# Edits to a nanobody directed at a BssS family protein

Target, a BssS family protein: MSKGLHINPIAGWQFKAVEHLQLVLMEISYLSTPFQNLDEAQKAPLLGLTAQEARELSEALRRSAEHLEGLQMRSPEGPKH

Starting nanobody (VHH): EVQLVESGGGLVQPGGSLRLSCAASGRTSSILMSAWYRQAPGKGRELVAGITTSGETGYADSVKGRFTISRDNAKNTLYLQMNSLRPEDTAVYYCAALALEPDPDDPDSGSLKLYWGQGTLVTVSS

Predicted structure:
């Protein structure tokens, strides 16, 4: 019985800037179950980002990764600057 | 580059137990998942059990309740505890690790790379 969040692991990515569209195209591959055969990865729909959107997404991902690494989750004995 | 070395295989009677170990070395920080696969004579290789870096586990239906995958992060060692062994569990067992790496010639692309150990033979026979 499922009790929680279903998470599809990322299996790959590809980014391509396409000048005539003024978009960064983003292709994400994933596994539909966490332990299927690796050569059976699936592709999410192709997504496009403006340059501004791509910059903003990149910063959000960077900050989220730093949070997981504990840089912002350390005990707050003092301000994190 | 990740190196994987299995140990603990052998001959055991039905109903017995065995514990496999897999020591990982090299760039182990890039590993997202570790798993045990097995390949029985005349059959394809199949996933037996997997574990993520967060500790989530999954098992093939044929081994649920009998096998337990675990990991000792301090030792970079993956384990498979196999209980209530049956003759159909006879196979070469492989340790595997998944690392997410940028593609060689395209830093804007990345994909999972699968690393394998050499395998350890488990024979369940009376």
């Amino acid at each position: 019985m499922s009790k929680g969040l279903h998470i599809n692991p990322i299996a790959g990515w590809q980014f391509k800037a396409v000048e005539h569209l003024q978009l960064v195209l983003m292709e994400i591959s994933y596994l539909s179950t966490p332990f299927q055969n690796l050569d059976e990865a699936q592709k999410a729909p192709l997504l496009g980002l403006t340059a501004q959107e791509a910059r903003e997404l990149s910063e959000a991902l960077r900050r989220s990764a730093e949070h997981l690494e504990g840089l912002q989750m350390r005990s707050p004995e003092g301000p994190k600057h | 580059e990740v190196q994987l070395v299995e140990s603990g295989g052998g001959l055991v009677q039905p109903g017995g137990s065995l514990r496999l170990s897999c020591a990982a070395s090299g760039r182990t920080s890039s590993i997202l998942m570790s798993a045990w696969y097995r390949q029985a004579p005349g059959k394809g290789r199949e996933l037996v059990a997997g574990i993520t870096t967060s500790g989530e586990t999954g098992y093939a239906d044929s081994v649920k309740g009998r096998f337990t995958i675990s990991r000792d992060n301090a030792k970079n060692t993956l384990y498979l505890q196999m209980n209530s062994l049956r003759p159909e569990d006879t196979a070469v067992y492989y340790c595997a690790a998944l690392a997410l790496e940028p593609d060689p010639d395209d830093p804007d692309s990345g994909s999972l790379k699968l690393y394998w150990g050499q395998g350890t033979l488990v024979t369940v026979s009376s």

The site comprised a target strand, Ala11 to Phe15, and neighbouring loop residues, including Leu31, Phe35 and Leu38. In the starting model, CDR3 ran along the strand, with binder Asp108, Gly110 and Leu112 forming backbone hydrogen bonds to target Phe15, Trp13 and Ala11, respectively. Binder Met33 and Leu47 lay against target Phe35, and binder Leu98 against target Leu38. Residues are numbered sequentially along each chain, without an antibody numbering scheme.

All structures and effects on binding were computed rather than measured, with each outcome reflecting how a structure prediction model rated the interface. Each mutant was made from, and compared with, the best design so far, and edits were kept only where stated.

## Ser109→Tyr and Gly110→Ile

Ser109→Tyr with Gly110→Ile, both in CDR3, was predicted to be damaging. The serine had rested against target Gln14, and the glycine had paired with the Trp13 backbone. The mutant could not be placed reliably. Added bulk may have obstructed strand pairing, although either edit could have been responsible.

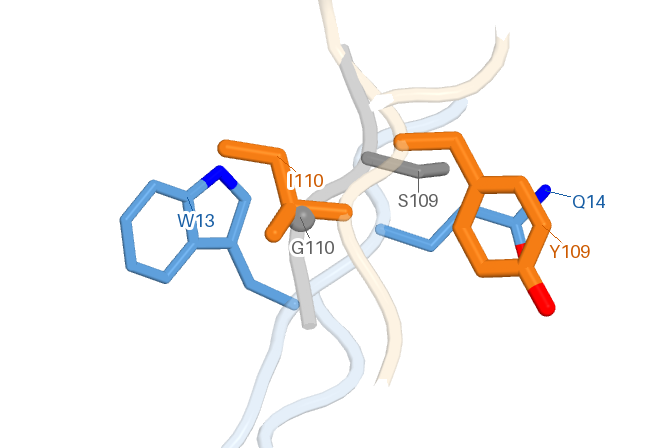
Gly110→Ile and Ser109→Tyr beside target Trp13 and Gln14, with old side chains in gray, new ones in orange and target residues in blue. In every panel, a dashed line is a polar contact in that particular model; only those that persist from model to model count as bonds in the text.

## Gly58→Arg and Asp108→Tyr

The mutant combining Gly58→Arg in CDR2 with Asp108→Tyr in CDR3 was expected to be a stronger binder. Arg58 packed against target Phe35, which glycine had scarcely reached, and Phe35 gained binder Glu56 as a partner while losing Leu47. Tyr108 kept the backbone bond to target Phe15 and added packing against it. Better coverage of either aromatic residue could explain the gain. Both edits were carried forward.

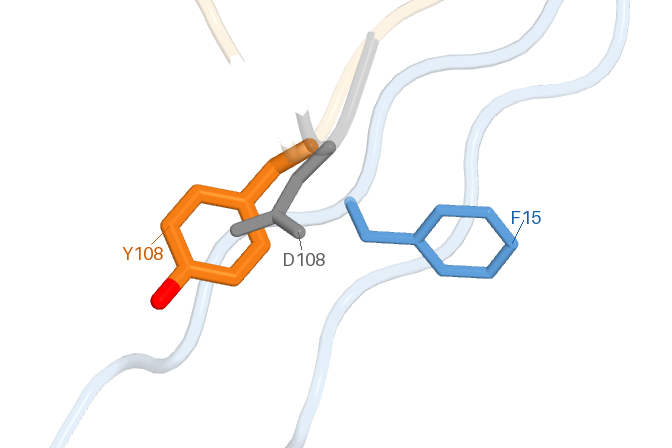
Asp108→Tyr beside target Phe15.

## Tyr108→Leu and Leu112→Lys

Together, Tyr108→Leu and Leu112→Lys were predicted to be damaging. Leu108 preserved both interactions with target Phe15. Lys112 kept its pairing with target Ala11 and added a hydrogen bond to the Ile10 backbone, but lost Leu31, while binder Leu100 lost contact with Ile10. The new bond may not have compensated for poorer hydrophobic packing or the missing aromatic ring.

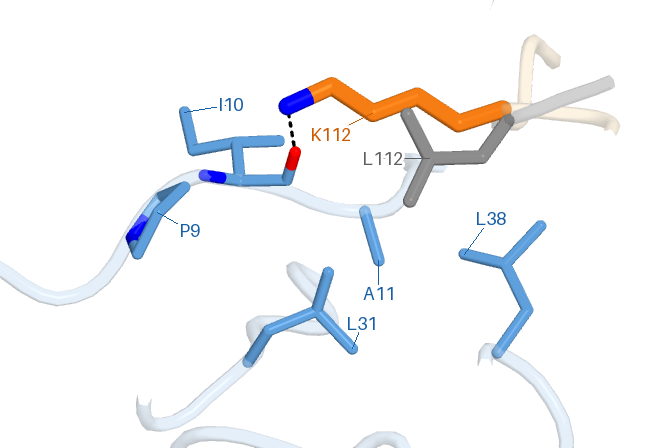
Leu112→Lys among target Pro9, Ile10, Ala11, Leu31 and Leu38.

## Gly50→Ile and Ser109→Trp

Gly50→Ile in CDR2 with Ser109→Trp was expected to give a much weaker binder. Gly50 had only grazed target Phe35, Ser109 had contacted Gln14, and no dependable complex emerged after the edits. One or both positions may have lacked room for a large side chain.

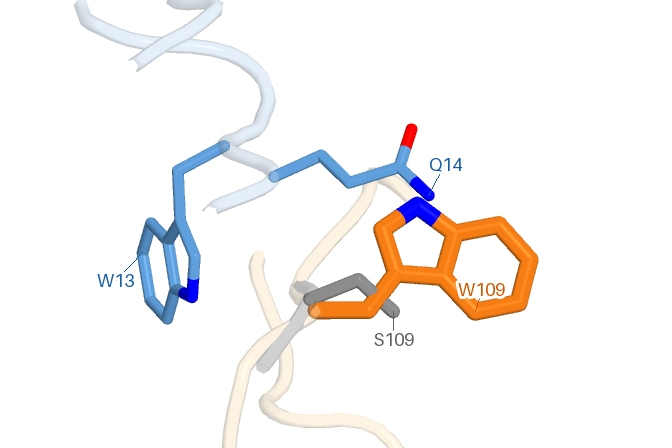
Ser109→Trp beside target Trp13 and Gln14.

## Tyr108→Gly and Leu112→Arg

The pairing of Tyr108→Gly with Leu112→Arg was predicted to be severely damaging, and the binding geometry was uncertain. Glycine removed the ring that had covered target Phe15, while arginine brought charge to a position that had faced Ala11, Leu31 and Leu38. Both ends of the paired CDR3 segment may therefore have loosened.

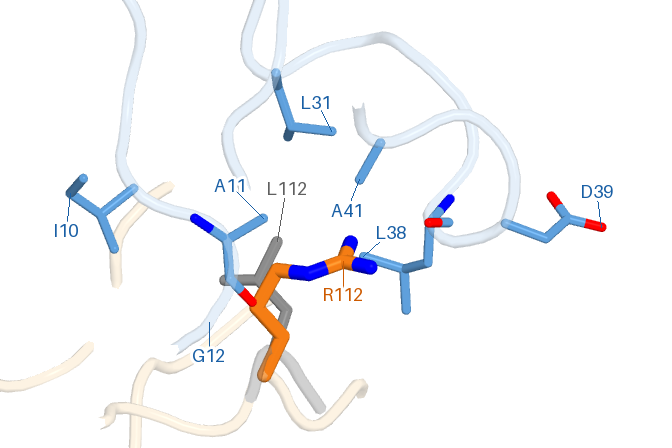
Leu112→Arg, superimposed on the earlier design's pose, near target Ile10, Ala11, Leu31 and Leu38.

## Asp106→Gly

Asp106→Gly alone was expected to yield a far weaker binder, for which no trustworthy pose was obtained. This CDR3 aspartate had made only marginal contact with target Gln14, so contacts did not explain the result. Glycine may have made the loop too flexible just ahead of the paired segment.

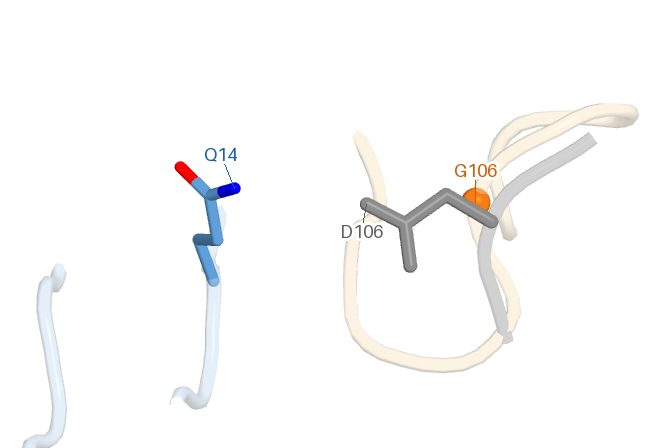
Asp106→Gly near target Gln14.

## Thr52→Val and Leu112→Met

Thr52→Val in CDR2 with Leu112→Met was predicted to be tolerated, with no clear gain, and was not kept. Valine, similar in shape to threonine, maintained packing against target Pro34 and Phe35, suggesting that the hydroxyl was dispensable. Met112 lost target Leu38 but retained the Ala11 backbone bond and hydrophobic contact with Ala11 and Leu31.

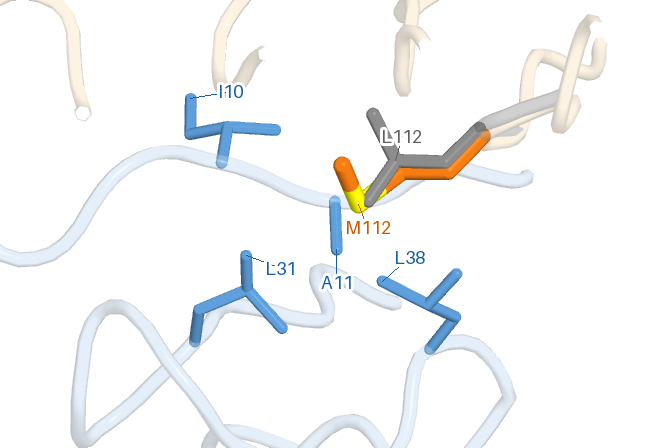
Leu112→Met among target Ile10, Ala11, Leu31 and Leu38.

## Met33→Leu and Gly110→Glu

Combining Met33→Leu in CDR1 with Gly110→Glu was predicted to be highly damaging. Met33 had lain against target Phe35 and Gly110 had bonded to the Trp13 backbone, but the mutant's contacts could not be assigned. Branching beside Phe35 and charge beside Trp13 were both plausible causes.

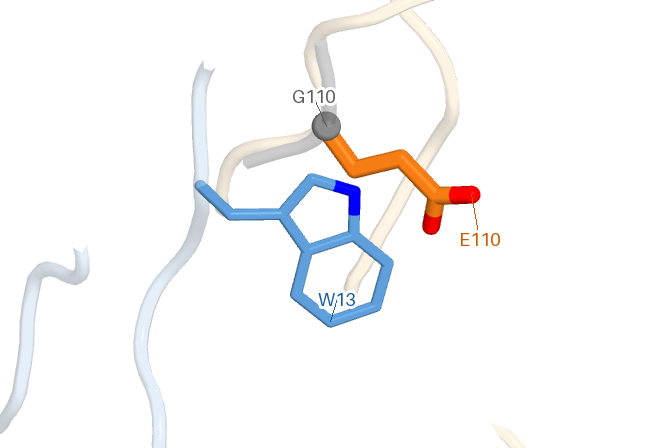
Gly110→Glu beside target Trp13.

## Glu56→Arg and Gly110→Asn

With Glu56→Arg in CDR2 and Gly110→Asn, the nanobody was expected to be a weaker binder. Arg56 largely gave up the glutamate's packing against target Phe35. Asn110 kept the backbone pairing with target Trp13 and added packing and another hydrogen bond, while binder Asp106 and Ser109 also gained bonds to the strand. Extra hydrogen bonds were thus insufficient, perhaps because polar groups must shed water to form them.

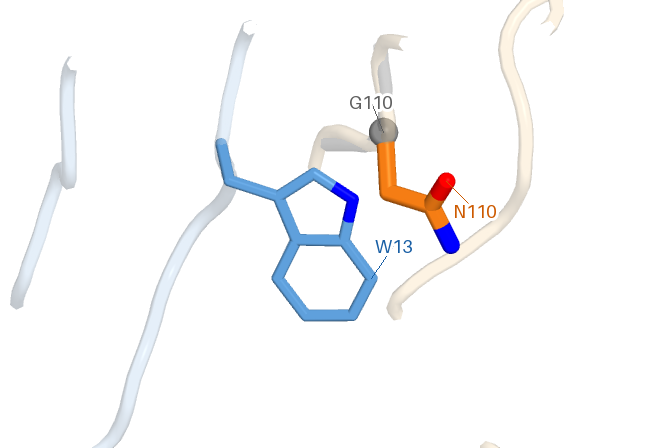
Gly110→Asn beside target Trp13.

## Thr52→Tyr and Leu100→Trp

Thr52→Tyr with the CDR3 edit Leu100→Trp was predicted to be neutral and was not retained. Tyr52 kept target Pro34 and Phe35, reached Pro9 and bonded to the Pro34 backbone. Trp100 stayed on target Trp13 but exchanged Ile10 for Gly12. Losses elsewhere may have cancelled the gains, as binder Glu56 left Phe35 and Leu112 left Leu31.

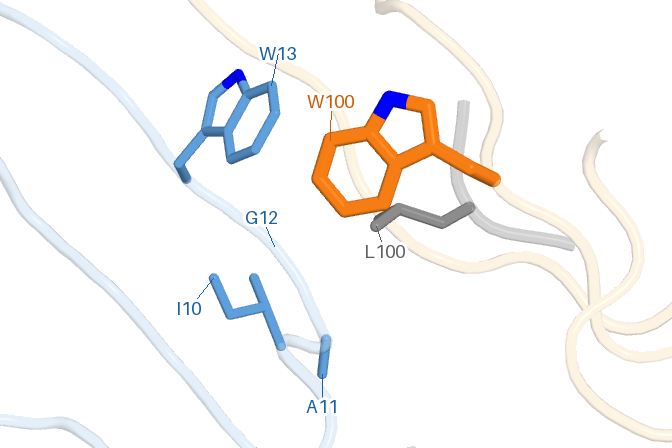
Leu100→Trp alongside target Ile10, Ala11, Gly12 and Trp13.

## Leu98→Tyr and Tyr108→Ile

The CDR3 mutant bearing Leu98→Tyr and Tyr108→Ile was expected to be a much weaker binder. The original residues had contacted target Leu38 and Phe15, respectively, and their replacements gave no reliable complex. A rigid ring may have fitted poorly beside Leu38, or a branched side chain beside Phe15.

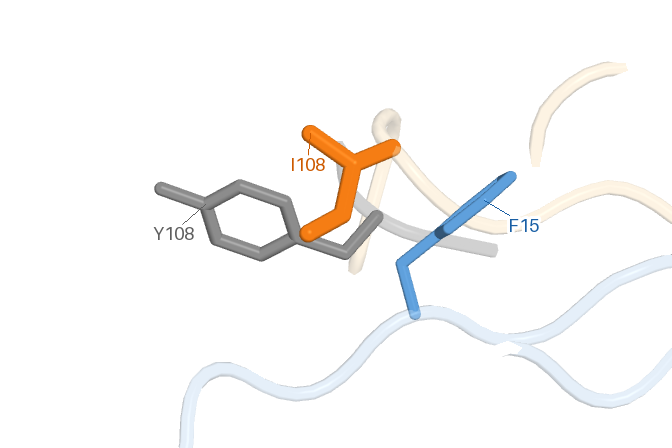
Tyr108→Ile beside target Phe15.

## Arg58→Tyr and Tyr108→Gly

Arg58→Tyr with Tyr108→Gly was predicted to be strongly damaging. The edits replaced side chains that had covered target Phe35 and Phe15, and the nanobody's placement became uncertain. Both Gly108 mutants had now fared badly, consistent with a need for a side chain there, although neither isolated that edit.

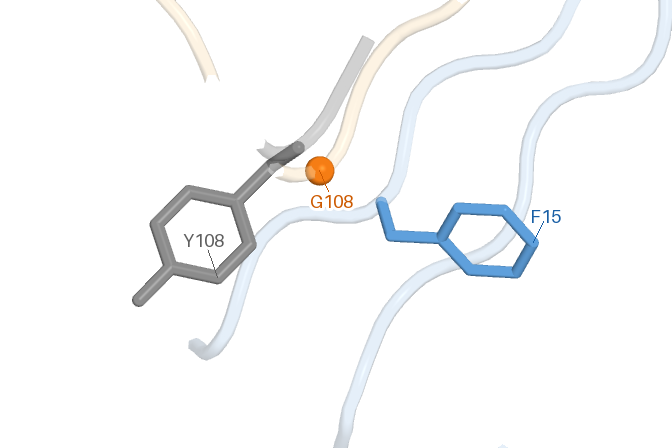
Tyr108→Gly beside target Phe15.

## Leu98→Lys

Leu98→Lys alone was predicted to be advantageous and was carried forward. Lysine preserved the packing against target Leu38 and added hydrogen bonds to the backbone of Pro34, Phe35 and Gln36. Its hydrocarbon stem probably substituted for leucine while its amino group engaged the loop's carbonyl oxygens. This apparently outweighed the contacts that binder Leu100 and Leu112 lost with target Ile10 and Leu31, respectively.

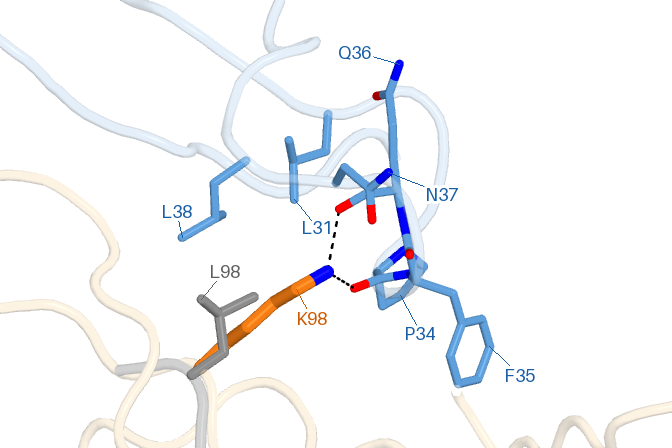
Leu98→Lys beside target Leu31 and the loop from Pro34 to Leu38.

## Asp106→Asn and Gly110→Ala

Asp106→Asn with Gly110→Ala was expected to produce a stronger binder, which became the best design so far. Asn106, like the aspartate, hardly touched target Gln14. Ala110 kept the backbone bond to target Trp13 and added packing, and binder Ser109 gained a bond to the Trp13 backbone. A methyl group may have filled space without disturbing the strand, though removing the charge at 106 could also have contributed.

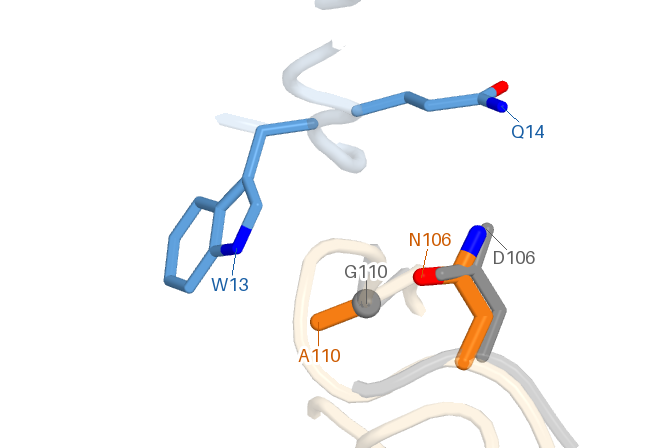
Gly110→Ala and Asp106→Asn near target Trp13 and Gln14.

## Tyr108→Ile

On its own, Tyr108→Ile was predicted to be damaging. Isoleucine still touched target Phe15, but the backbone pairing with that residue gave way to a bond to Trp13, and binder Ser109 lost its bond to Trp13. Hydrophobicity alone therefore seemed insufficient, and tyrosine may have better supported the alignment of the strands.

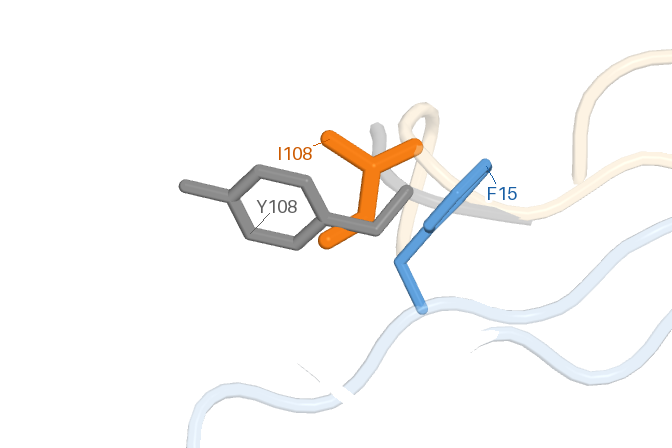
Tyr108→Ile next to target Phe15.

## Ala110→Tyr and Leu112→Val

The mutant with Ala110→Tyr and Leu112→Val was expected to be a far weaker binder. Both positions retained their target partners, Trp13 for 110 and Ala11 and Leu38 for 112, so local contacts offered little explanation. However, binder Leu32 lost target Pro9 and Pro34, and Ser109 lost its bond to Trp13, suggesting that the nanobody had shifted.

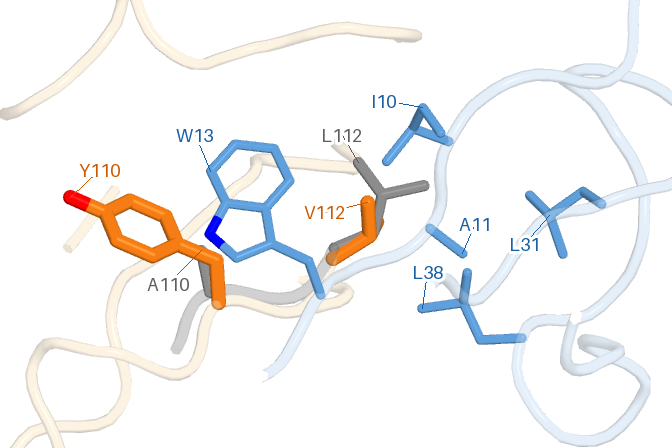
Leu112→Val and Ala110→Tyr with target Ile10, Ala11, Trp13, Leu31 and Leu38.

## Thr52→Gly and Ala110→Val

Thr52→Gly with Ala110→Val was predicted to be damaging. Gly52 surrendered most of the packing against target Pro34 and Phe35, although binder Met33 and Glu56 gained contact with Pro34. Val110 kept alanine's interactions with target Trp13, but the neighbouring Ser109 bond disappeared. Either a gap at 52 or crowding at 110 could account for the result.

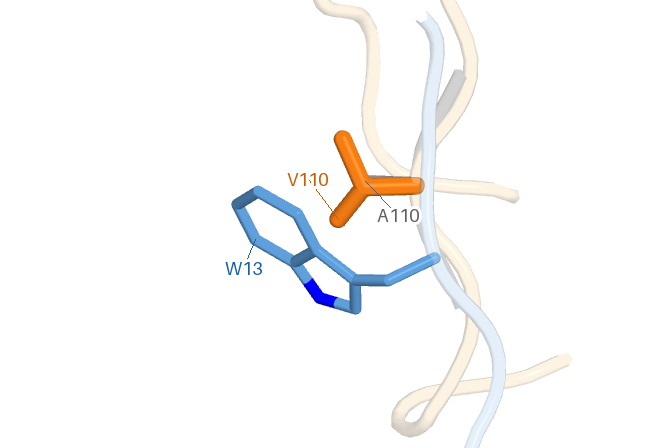
Ala110→Val beside target Trp13.

## Leu32→Ile and Tyr108→Pro

Leu32→Ile in CDR1 and Tyr108→Pro were together expected to give a weaker binder. Leucine had packed against target Pro9 and Pro34, whereas isoleucine only brushed Pro9. Proline, which has no backbone NH to donate, still contacted target Phe15 but traded the backbone pairing for a bond to Trp13. Binder Ser109 again lost its hydrogen bond.

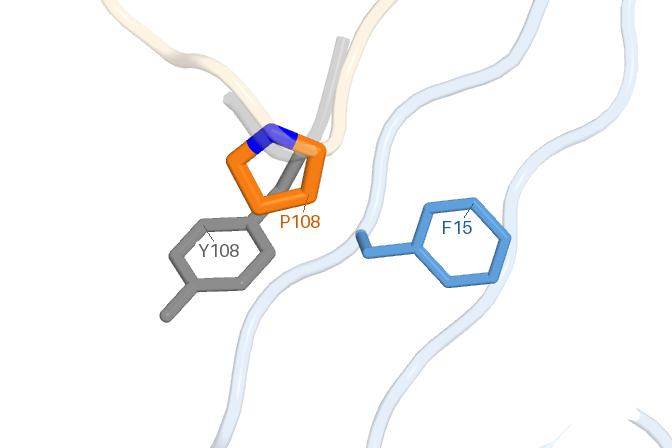
Tyr108→Pro beside target Phe15.

## Met33→Arg

The single edit Met33→Arg was predicted to be severely damaging. Arginine left target Phe35 for Pro9, Leu31 and Pro34, bonding to the Pro34 backbone. Binder Leu32 lost both prolines, and Thr52 lost Pro34. The long, charged side chain appeared to displace its neighbours from a nonpolar surface while abandoning methionine's contact with the Phe35 ring.

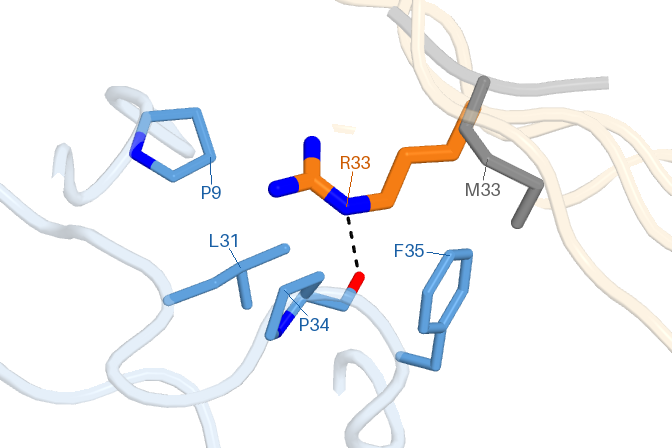
Met33→Arg among target Pro9, Leu31, Pro34 and Phe35.

## The final design and the preferences of the site

The best design overall carried Gly58→Arg, Leu98→Lys, Asp106→Asn, Asp108→Tyr and Gly110→Ala. It was expected to be a much stronger binder than the starting nanobody, although its interface was modelled with only moderate confidence.

Final nanobody: EVQLVESGGGLVQPGGSLRLSCAASGRTSSILMSAWYRQAPGKGRELVAGITTSGETRYADSVKGRFTISRDNAKNTLYLQMNSLRPEDTAVYYCAAKALEPDPDNPYSASLKLYWGQGTLVTVSS

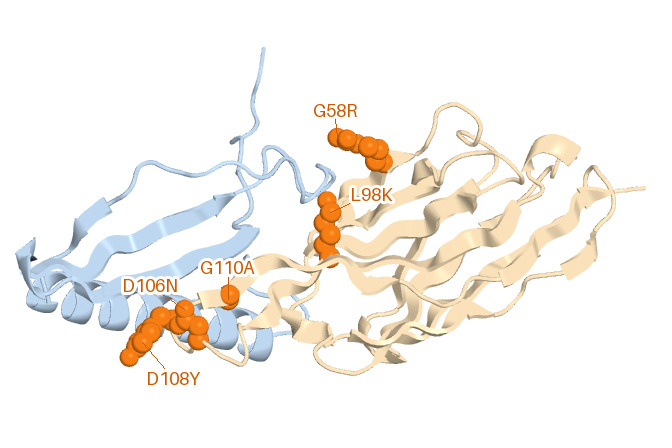
The final complex, with the target in pale blue, the binder in pale orange and side chains that differ from the start as orange spheres.

Along the target strand, the predictions favored backbone pairing through binder positions 108, 110 and 112. The preferred side chains were tyrosine at 108 against Phe15, a small alanine at 110 against Trp13, and leucine at 112 against Ala11 and Leu38, with methionine apparently tolerated there. Binder Ser109 and Leu100 supported this pairing.

At the target loop, the predictions favored surrounding Phe35 with binder Met33, Thr52, Glu56 and Arg58, and covering Pro9 and Pro34 with Leu32. Position 52 also accepted valine or tyrosine in double mutants. The only gain traced to a single edit came from Lys98, which combined packing with hydrogen bonds to the loop backbone.

Single edits argued against arginine at binder position 33, glycine at 106 and isoleucine at 108. Double mutants argued, less directly, against other nonaromatic residues at 108, large aromatics at 109, residues larger than alanine at 110 and positive charge at 112. Overall, the predictions favored added contacts only when strand pairing and the packing around Phe35 were preserved.